# Reading the interface of a minibinder for acetyltransferase GCN5

The target is acetyltransferase GCN5 from Pseudomonadota, possibly a single domain of it. Its binding site spans helices, strands and loops, mixing nonpolar and polar side chains.

Target sequence: MNEIAIRSTGLDDVQAVAEFHVRSWRHTYRNLAPPHAYAILDVPYRRKMWTRKLSADDRTLIVLVAETAGRIVGMGAAGGSSKPEYGGRGAIRSLYVDSDFKRRGIGRLLLSRLAIHLTNAKYRGAALSVVRENAPAIAFYRSLNGRQIGEYVDSGPVWQSHNLVFAWDDLASLVG

Starting binder, 63 residues: VSEEIVKEIDSRIRQIYSQGLEKEFPSLYDRFGTVEEFLKLSGDDKKEVFEEFIDLSGQDYDF

Modelled complex:
């Protein structure tokens, strides 16, 4: 039985995280995103983004990966957010599980570890955004008693997606 | 930078300006008053500059 291990990441992981993020994003939003998004949101862009985030000395930020046999099969991030729609809650973002590894509890495990981080960082709740058309992700968040608290449209210019905001005001329920 | 990526960026920028989306993209219009000002950039500069305006909060780009 291959074990799934969750670990935090640093600058040495940026290339592997960026590659996983691009693959997961393209898979998740196939048939939803505008065609130019797939070309523009590439590995060099995600590498630059994660390098910037992990270099920023932001103590609220954690970036986790799930690994098996030396392969990244999931990721997730959490930290502070100034987004008004989150109401001062900690943010959960970039939560993806490899399509071949879904339904093995990896997403739930990542979310639990992110919730532990937010608790230790003294947040009382968590919020995340999800594209309105991402029905599988929305069903997952509702099954965890996530409550829709708002919605907004991204600024773009790549994709002005319509997003729903889900929140939890009992982080212990996410920790499980 | 690949020619495919530059083509896609050019196509999207042309769409933004042709549709008059200044209210949706005020910082872009402040920096480039016309589409021609953006299009004259090198391919590498286009990619670098365009990436500065990306906002994907709903897909995980949130601060």
């Amino acid at each position: 039985m291959n074990e799934i291990a969750i670990r935090s990441t640093g600058l040495d992981d940026v290339q592997a995280v960026a590659e996983f993020h691009v693959r997961s994003w393209r898979h998740t939003y196939r048939n939803l995103a505008p065609p130019h998004a797939y070309a523009i949101l590439d590995v060099p862009y995600r590498r630059k983004m994660w390098t910037r985030k992990l270099s920023a000395d932001d103590r609220t930020l954690i970036v986790l990966v799930a690994e098996t046999a030396g392969r990244i099969v999931g990721m997730g991030a959490a930290g502070g957010s100034s987004k008004p729609e989150y109401g001062g809650r900690g943010a959960i973002r970039s939560l993806y599980v490899d399509s071949d590894f879904k339904r093995r509890g990896i997403g739930r495990l990542l979310l639990s570890r992110l919730a532990i981080h937010l608790t230790n960082a003294k947040y009382r709740g968590a919020a995340l955004s999800v594209v309105r058309e991402n029905a599988p992700a929305i069903a997952f968040y509702r099954s965890l008693n996530g409550r829709q608290i708002g919605e907004y449209v991204d600024s773009g210019p790549v994709w002005q997606s319509h997003n729903l905001v889900f929140a939890w005001d009992d982080l212990a329920s996410l920790v499980g | 930078v690949s020619e495919e990526i530059v083509k896609e960026i050019d196509s999207r920028i042309r769409q933004i300006y042709s549709q008059g989306l200044e209210k949706e993209f005020p910082s872009l219009y402040d920096r480039f008053g016309t589409v021609e000002e953006f299009l004259k950039l090198s391919g590498d500069d286009k990619k670098e500059v365009f990436e500065e305006f990306i906002d994907l909060s709903g897909q995980d780009y949130d601060f």

All structures and binding outcomes here are computed predictions, and none comes from an experiment. Each trial mutates the parent, the best design so far, and its mutations carry forward only when it becomes the new parent.

## The binder's helices and adjoining loops

Do F50W and D60Y weaken the interaction with the target? Yes, they are predicted to weaken it. In the parent, F50 in helix 4 rests against target I40, P157 and V158. D60, in the C-terminal tail, hydrogen-bonds to target H21 and Y96 and forms a salt bridge with target R46. Extra bulk or the lost charge could be responsible, but the mutant cannot be placed reliably.

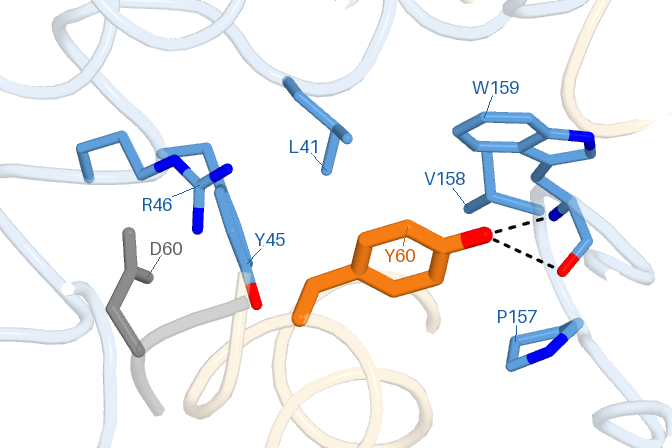
D60Y near target Y45 and R46, with the old binder overlaid on the new pose, the old side chain gray, the new one orange and target residues blue. Here and below, any dashes link polar atoms that lie close in one sampled model; the text follows the consensus of the predictions, so the two can differ.

Weaker or stronger: the binder with E51L? Neither, by prediction. This helix 4 position still touches target Y45, but gives up both a salt bridge to target K48 and a repulsion from target D42. These effects may cancel, though the pose also shifts.

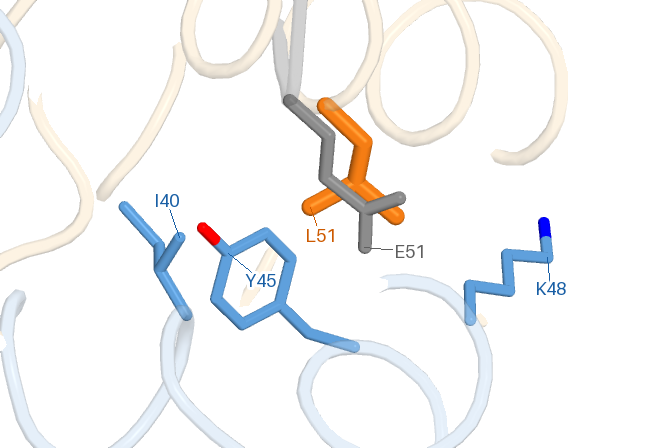
E51L beside target I40, Y45 and K48.

Do E4Y and R12Q in helix 1 make the binder stick better? No, predicted binding stays roughly where it was. Previously free, position 4 now reaches target H36 and A39. Position 12 trades a hydrogen bond to the target P157 backbone for one to target H36. The binder shifts and its I9 leaves target I40, perhaps offsetting the gains.

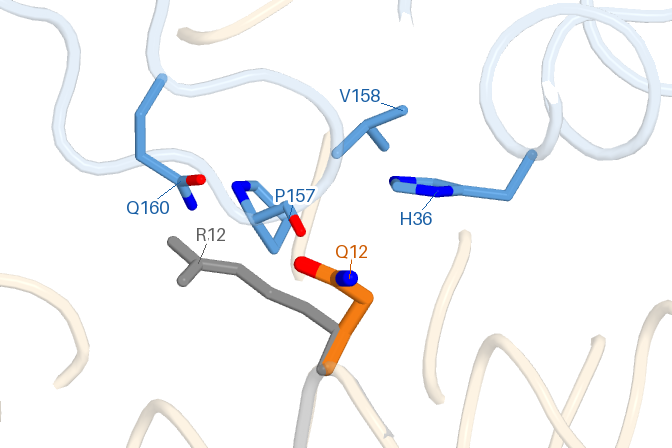
R12Q near target H36 and P157, with the old binder overlaid on the new pose.

Do E8M, K47Y and E51L weaken the interaction? No, the modelled interaction is essentially unaffected. In helix 1, E8 touches target H36, A39 and I40, whereas M8 keeps only the histidine. In helix 4, Y47 and L51 forfeit salt bridges to target D42 and K48. Binder E48 takes over the latter as the pose shifts, which may compensate.

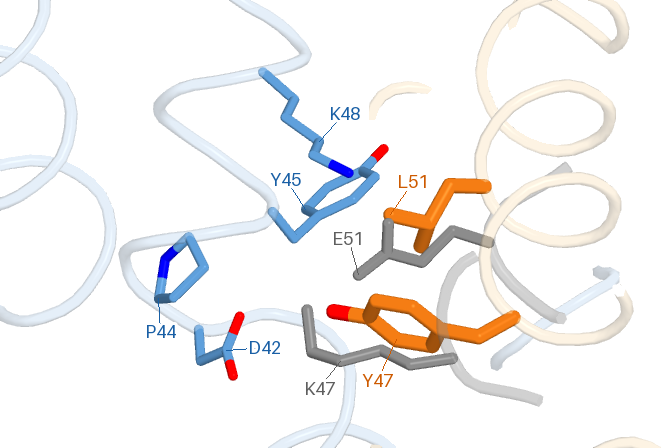
E51L and K47Y near target D42, Y45 and K48.

Weaker or stronger: the binder with E24D? Stronger, by prediction, and it becomes the parent. The loop residue E24 only grazes target S155 and Q160, and the shorter aspartate has no lasting contact. The gain may be indirect: in the shifted pose, binder D60 pairs with target K53, and the tail backbone hydrogen-bonds to target R46 and W25.

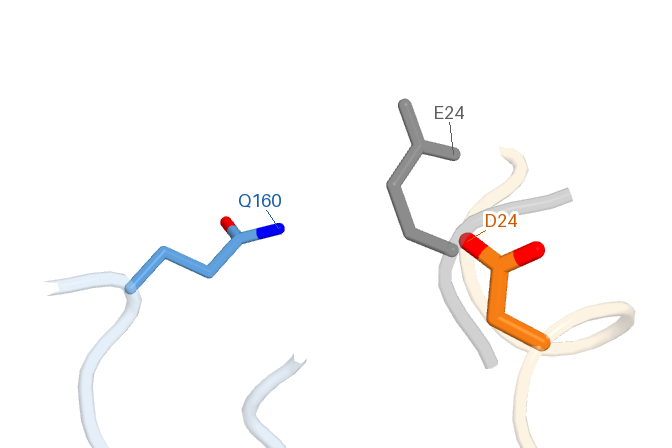
E24D near target Q160.

## Helix 1 and the neighbouring face of helix 4

Does E8D make the binder stick better? No, it makes predicted binding worse. Both acids lie against target H36 and A39, so local contacts do not explain the drop. Farther away, the tail loses packing with target H21, R93 and D154.

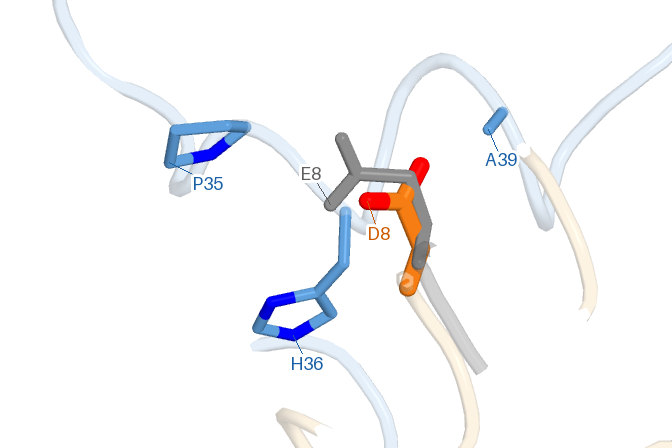
E8D beside target P35, H36 and A39.

Do R12L, Q59Y and F63H weaken the interaction? Yes, the predicted loss is large. In the parent, R12 hydrogen-bonds to the target P157 backbone, Q59 touches target D154, and F63 nestles among target residues including Y29, V131 and W159. Leucine cannot make that bond, and histidine is more polar than phenylalanine, but without a trustworthy pose the cause stays open.

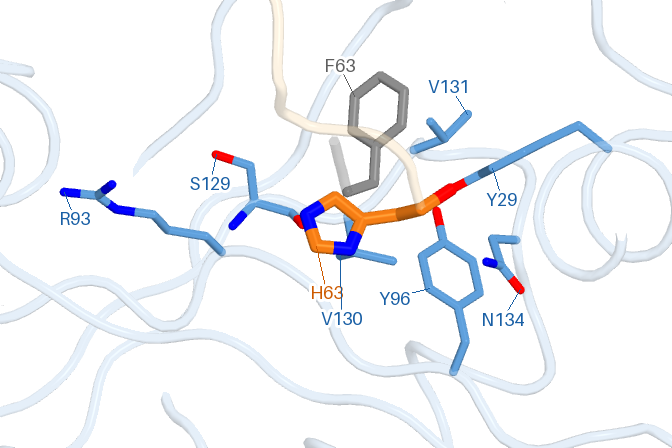
F63H near target Y29, Y96 and V131.

Weaker or stronger: the binder with E4R, E8I and F53L? Much stronger in the prediction, and this becomes the parent. I8 lies against target H36 and I40, where E8 meets H36 and A39. L53 in helix 4 settles onto target P157, which F53 only skims, while R4 just brushes target A39. Binder I5 and I16 also gain contacts with target I40 and P157, respectively. Better nonpolar packing is a plausible reason, though no single mutation can be credited.

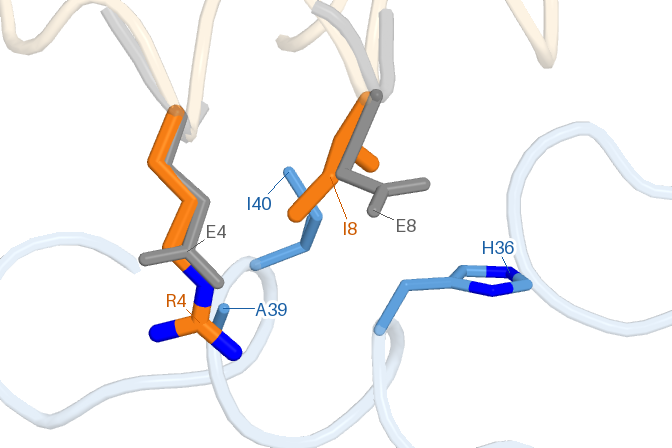
E8I and E4R near target H36, A39 and I40, with the old binder overlaid on the new pose.

Does F50I make the binder stick better? No, predicted binding is far worse. Isoleucine keeps target I40 but loses target P157 and V158, and the new contacts of binder I5 and I16 disappear. Being nonpolar is apparently not enough: the phenyl ring seems to bridge the target's helix and loop.

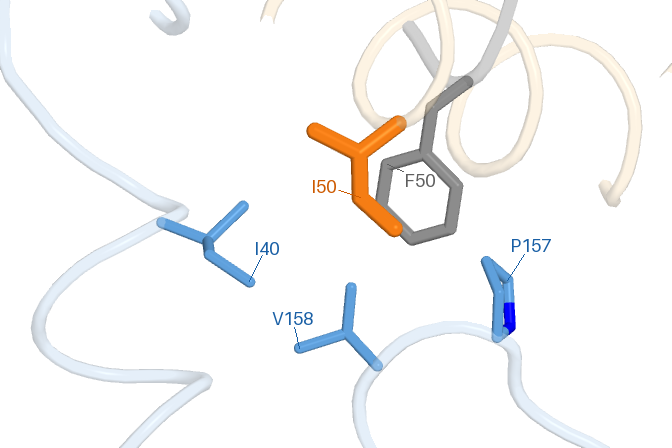
F50I beside target I40, P157 and V158.

## The tail and its partners in helix 1

Do R12Q and F63P weaken the interaction? No, the modelled interaction tightens, and both pass into the new parent. Q12 keeps arginine's contacts and adds hydrogen bonds to target H36 and the target V158 backbone. P63 touches only target S94, giving up phenylalanine's broad contact around target V131 and W159. Glutamine's amide, both donor and acceptor, may suit this spot, but its earlier pairing with E4Y brings no gain, so context or the proline may matter.

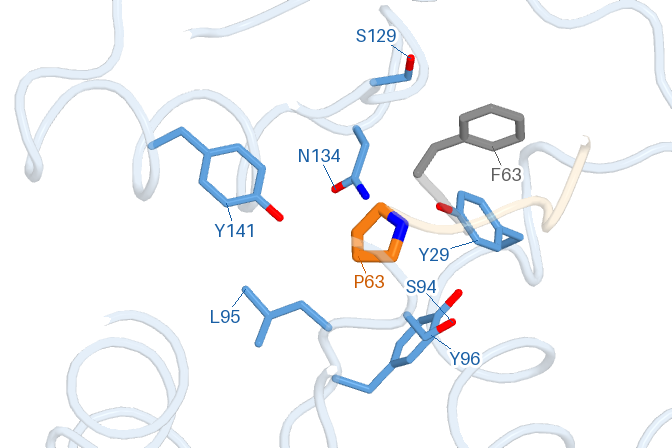
F63P near target Y29, S94 and S129.

Weaker or stronger: the binder with I8S, Q59K and D62W? Weaker, by prediction. S8 hydrogen-bonds to target H36 but leaves target I40. K59 forms a salt bridge with target D154, while W62 loses aspartate's side-chain hydrogen bonds to target H21, S94 and Y96. As the pose shifts, binder Q12 also releases the target backbone. The new contacts seemingly cannot repay these losses.

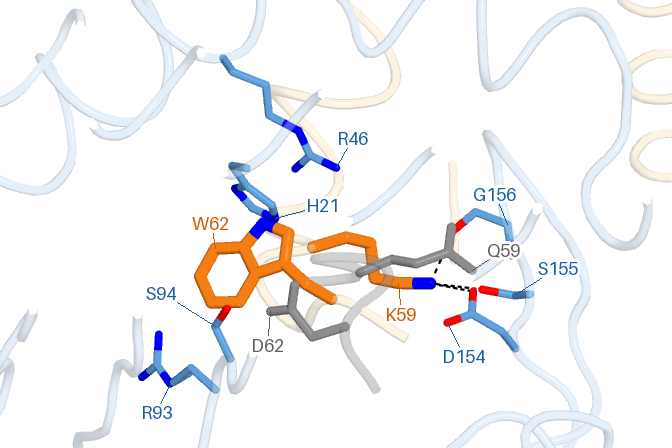
D62W and Q59K near target H21, S94 and D154.

Do Y61E and P63F make the binder stick better? No, computed binding hardly moves. Position 61 swaps aromatic packing against target W25 and W159 for salt bridges with target K53 and R93. F63 only grazes target S94, Y96 and V131, and binder D62 loses its bonds to target H21 and Y96. Gains and losses appear to balance.

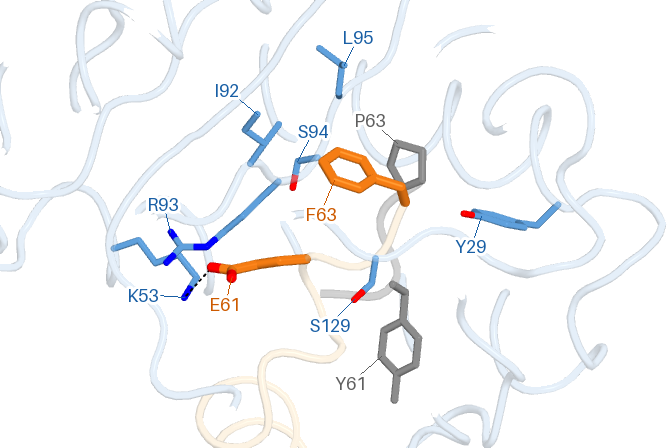
P63F and Y61E near target K53, R93 and S94.

## The helical face and its surroundings

Do Q12I and F50R weaken the interaction? Yes, they are predicted to weaken it greatly. Isoleucine cannot reproduce glutamine's hydrogen bonds, and arginine brings a charge to the position facing target I40, P157 and V158. Either could hurt, but no dependable pose emerges to show how.

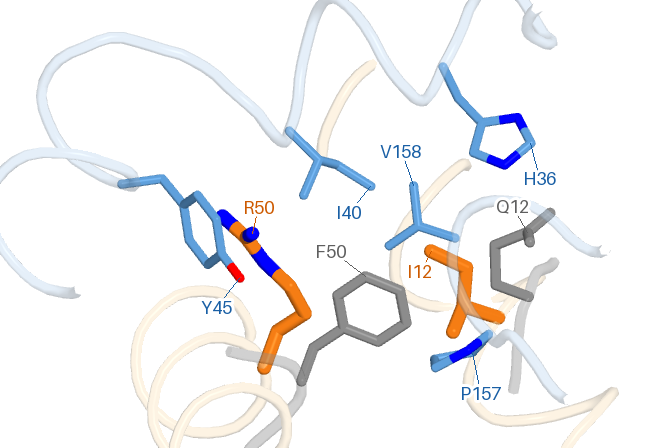
Q12I and F50R near target H36, I40, P157 and V158.

Weaker or stronger: the binder with Q15S? Neither, in the prediction. Q15 in helix 1 hydrogen-bonds to target Q160, while the shorter serine has no stable partner. That bond therefore seems dispensable.

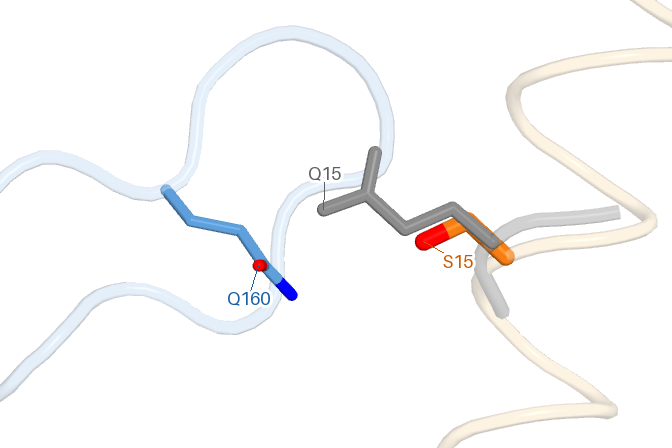
Q15S near target Q160.

Does R4K make the binder stick better? No, binding is expected to stay about the same. Arginine only brushes target A39, and lysine makes no persistent contact, suggesting that position 4 contributes little directly.

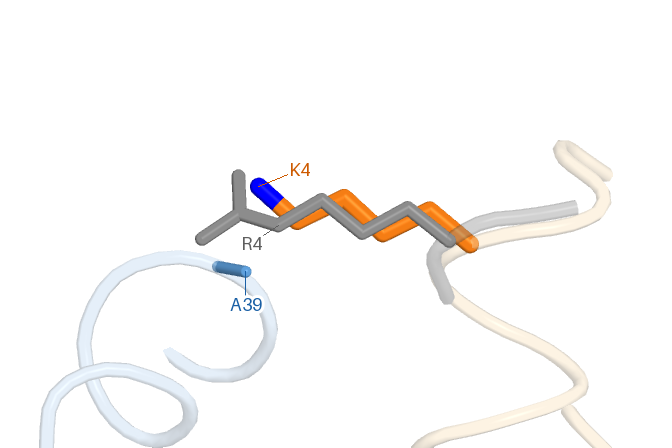
R4K near target A39.

Does F50Q weaken the interaction? Yes, predicted binding falls sharply. The mutant has no reliable placement, so its contacts are unknown. A polar amide is probably a poor substitute for a ring against nonpolar target I40, P157 and V158.

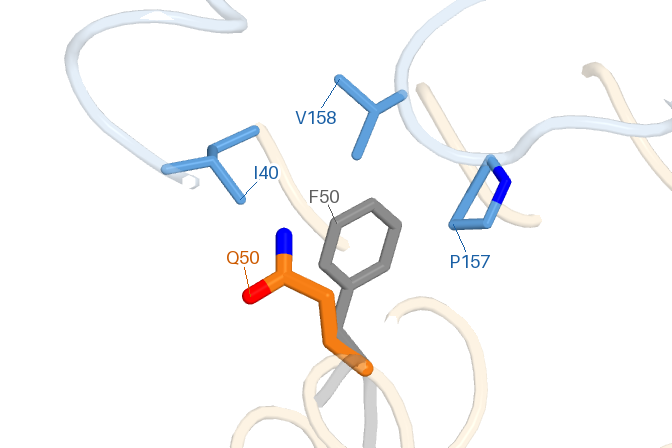
F50Q near target I40, P157 and V158.

Weaker or stronger: the binder with E51L, I54Y and Q59F? Far weaker, by prediction. L51 loses the salt bridge to target K48. Y54 in helix 4 keeps isoleucine's contacts with target Y45, P157 and V158 and adds target L41. F59 loses hydrogen bonds to target D154 and W159, and the shifted pose costs binder I8 and Q12 contacts. Since E51L alone is neutral in an earlier parent, bulk at 54 or lost polarity at 59 is the likelier cause.

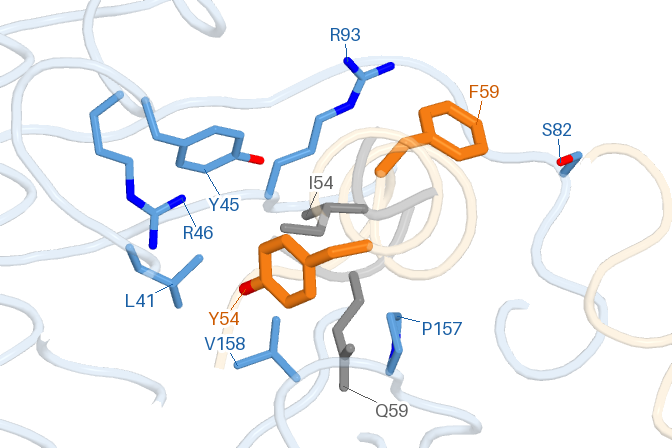
I54Y and Q59F near target L41, Y45, S82 and P157.

## What the target wants from a binder

The best design carries E4R, E8I, R12Q, E24D, F53L and F63P, and is predicted to bind far better than the start.

Its sequence: VSERIVKIIDSQIRQIYSQGLEKDFPSLYDRFGTVEEFLKLSGDDKKEVFEELIDLSGQDYDP

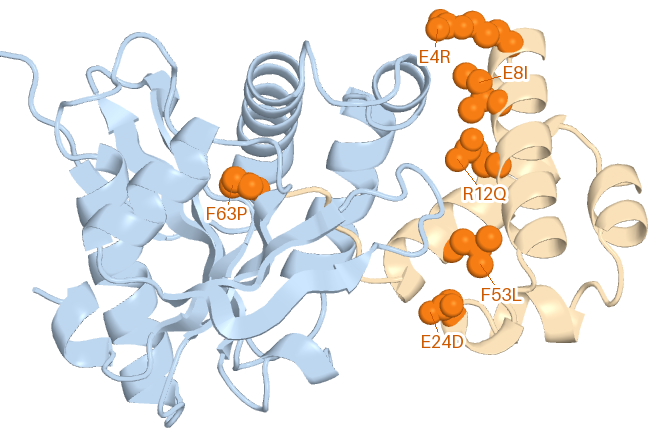
The whole final complex, with the target pale blue, the binder pale orange and side chains that differ from the start as orange spheres.

The predictions most clearly favor phenylalanine at binder position 50, spanning target I40, P157 and V158. Around it, the best design packs isoleucines at 5, 8, 16 and 54. The predictions also favor designs with hydrogen-bonding side chains at three spots: Q12 between target H36 and the P157–V158 backbone, Q59 beside target D154, and D62 among target H21, S94 and Y96. That evidence comes from combined mutations, whereas aspartate at 24 is favored over glutamate on its own.

Binder positions 4, 15 and 51 tolerate the single substitutions tried. The predictions argue against a smaller or polar residue at 50 and aspartate at 8, and more tentatively against nonpolar residues at 12 and aromatic rings at 59.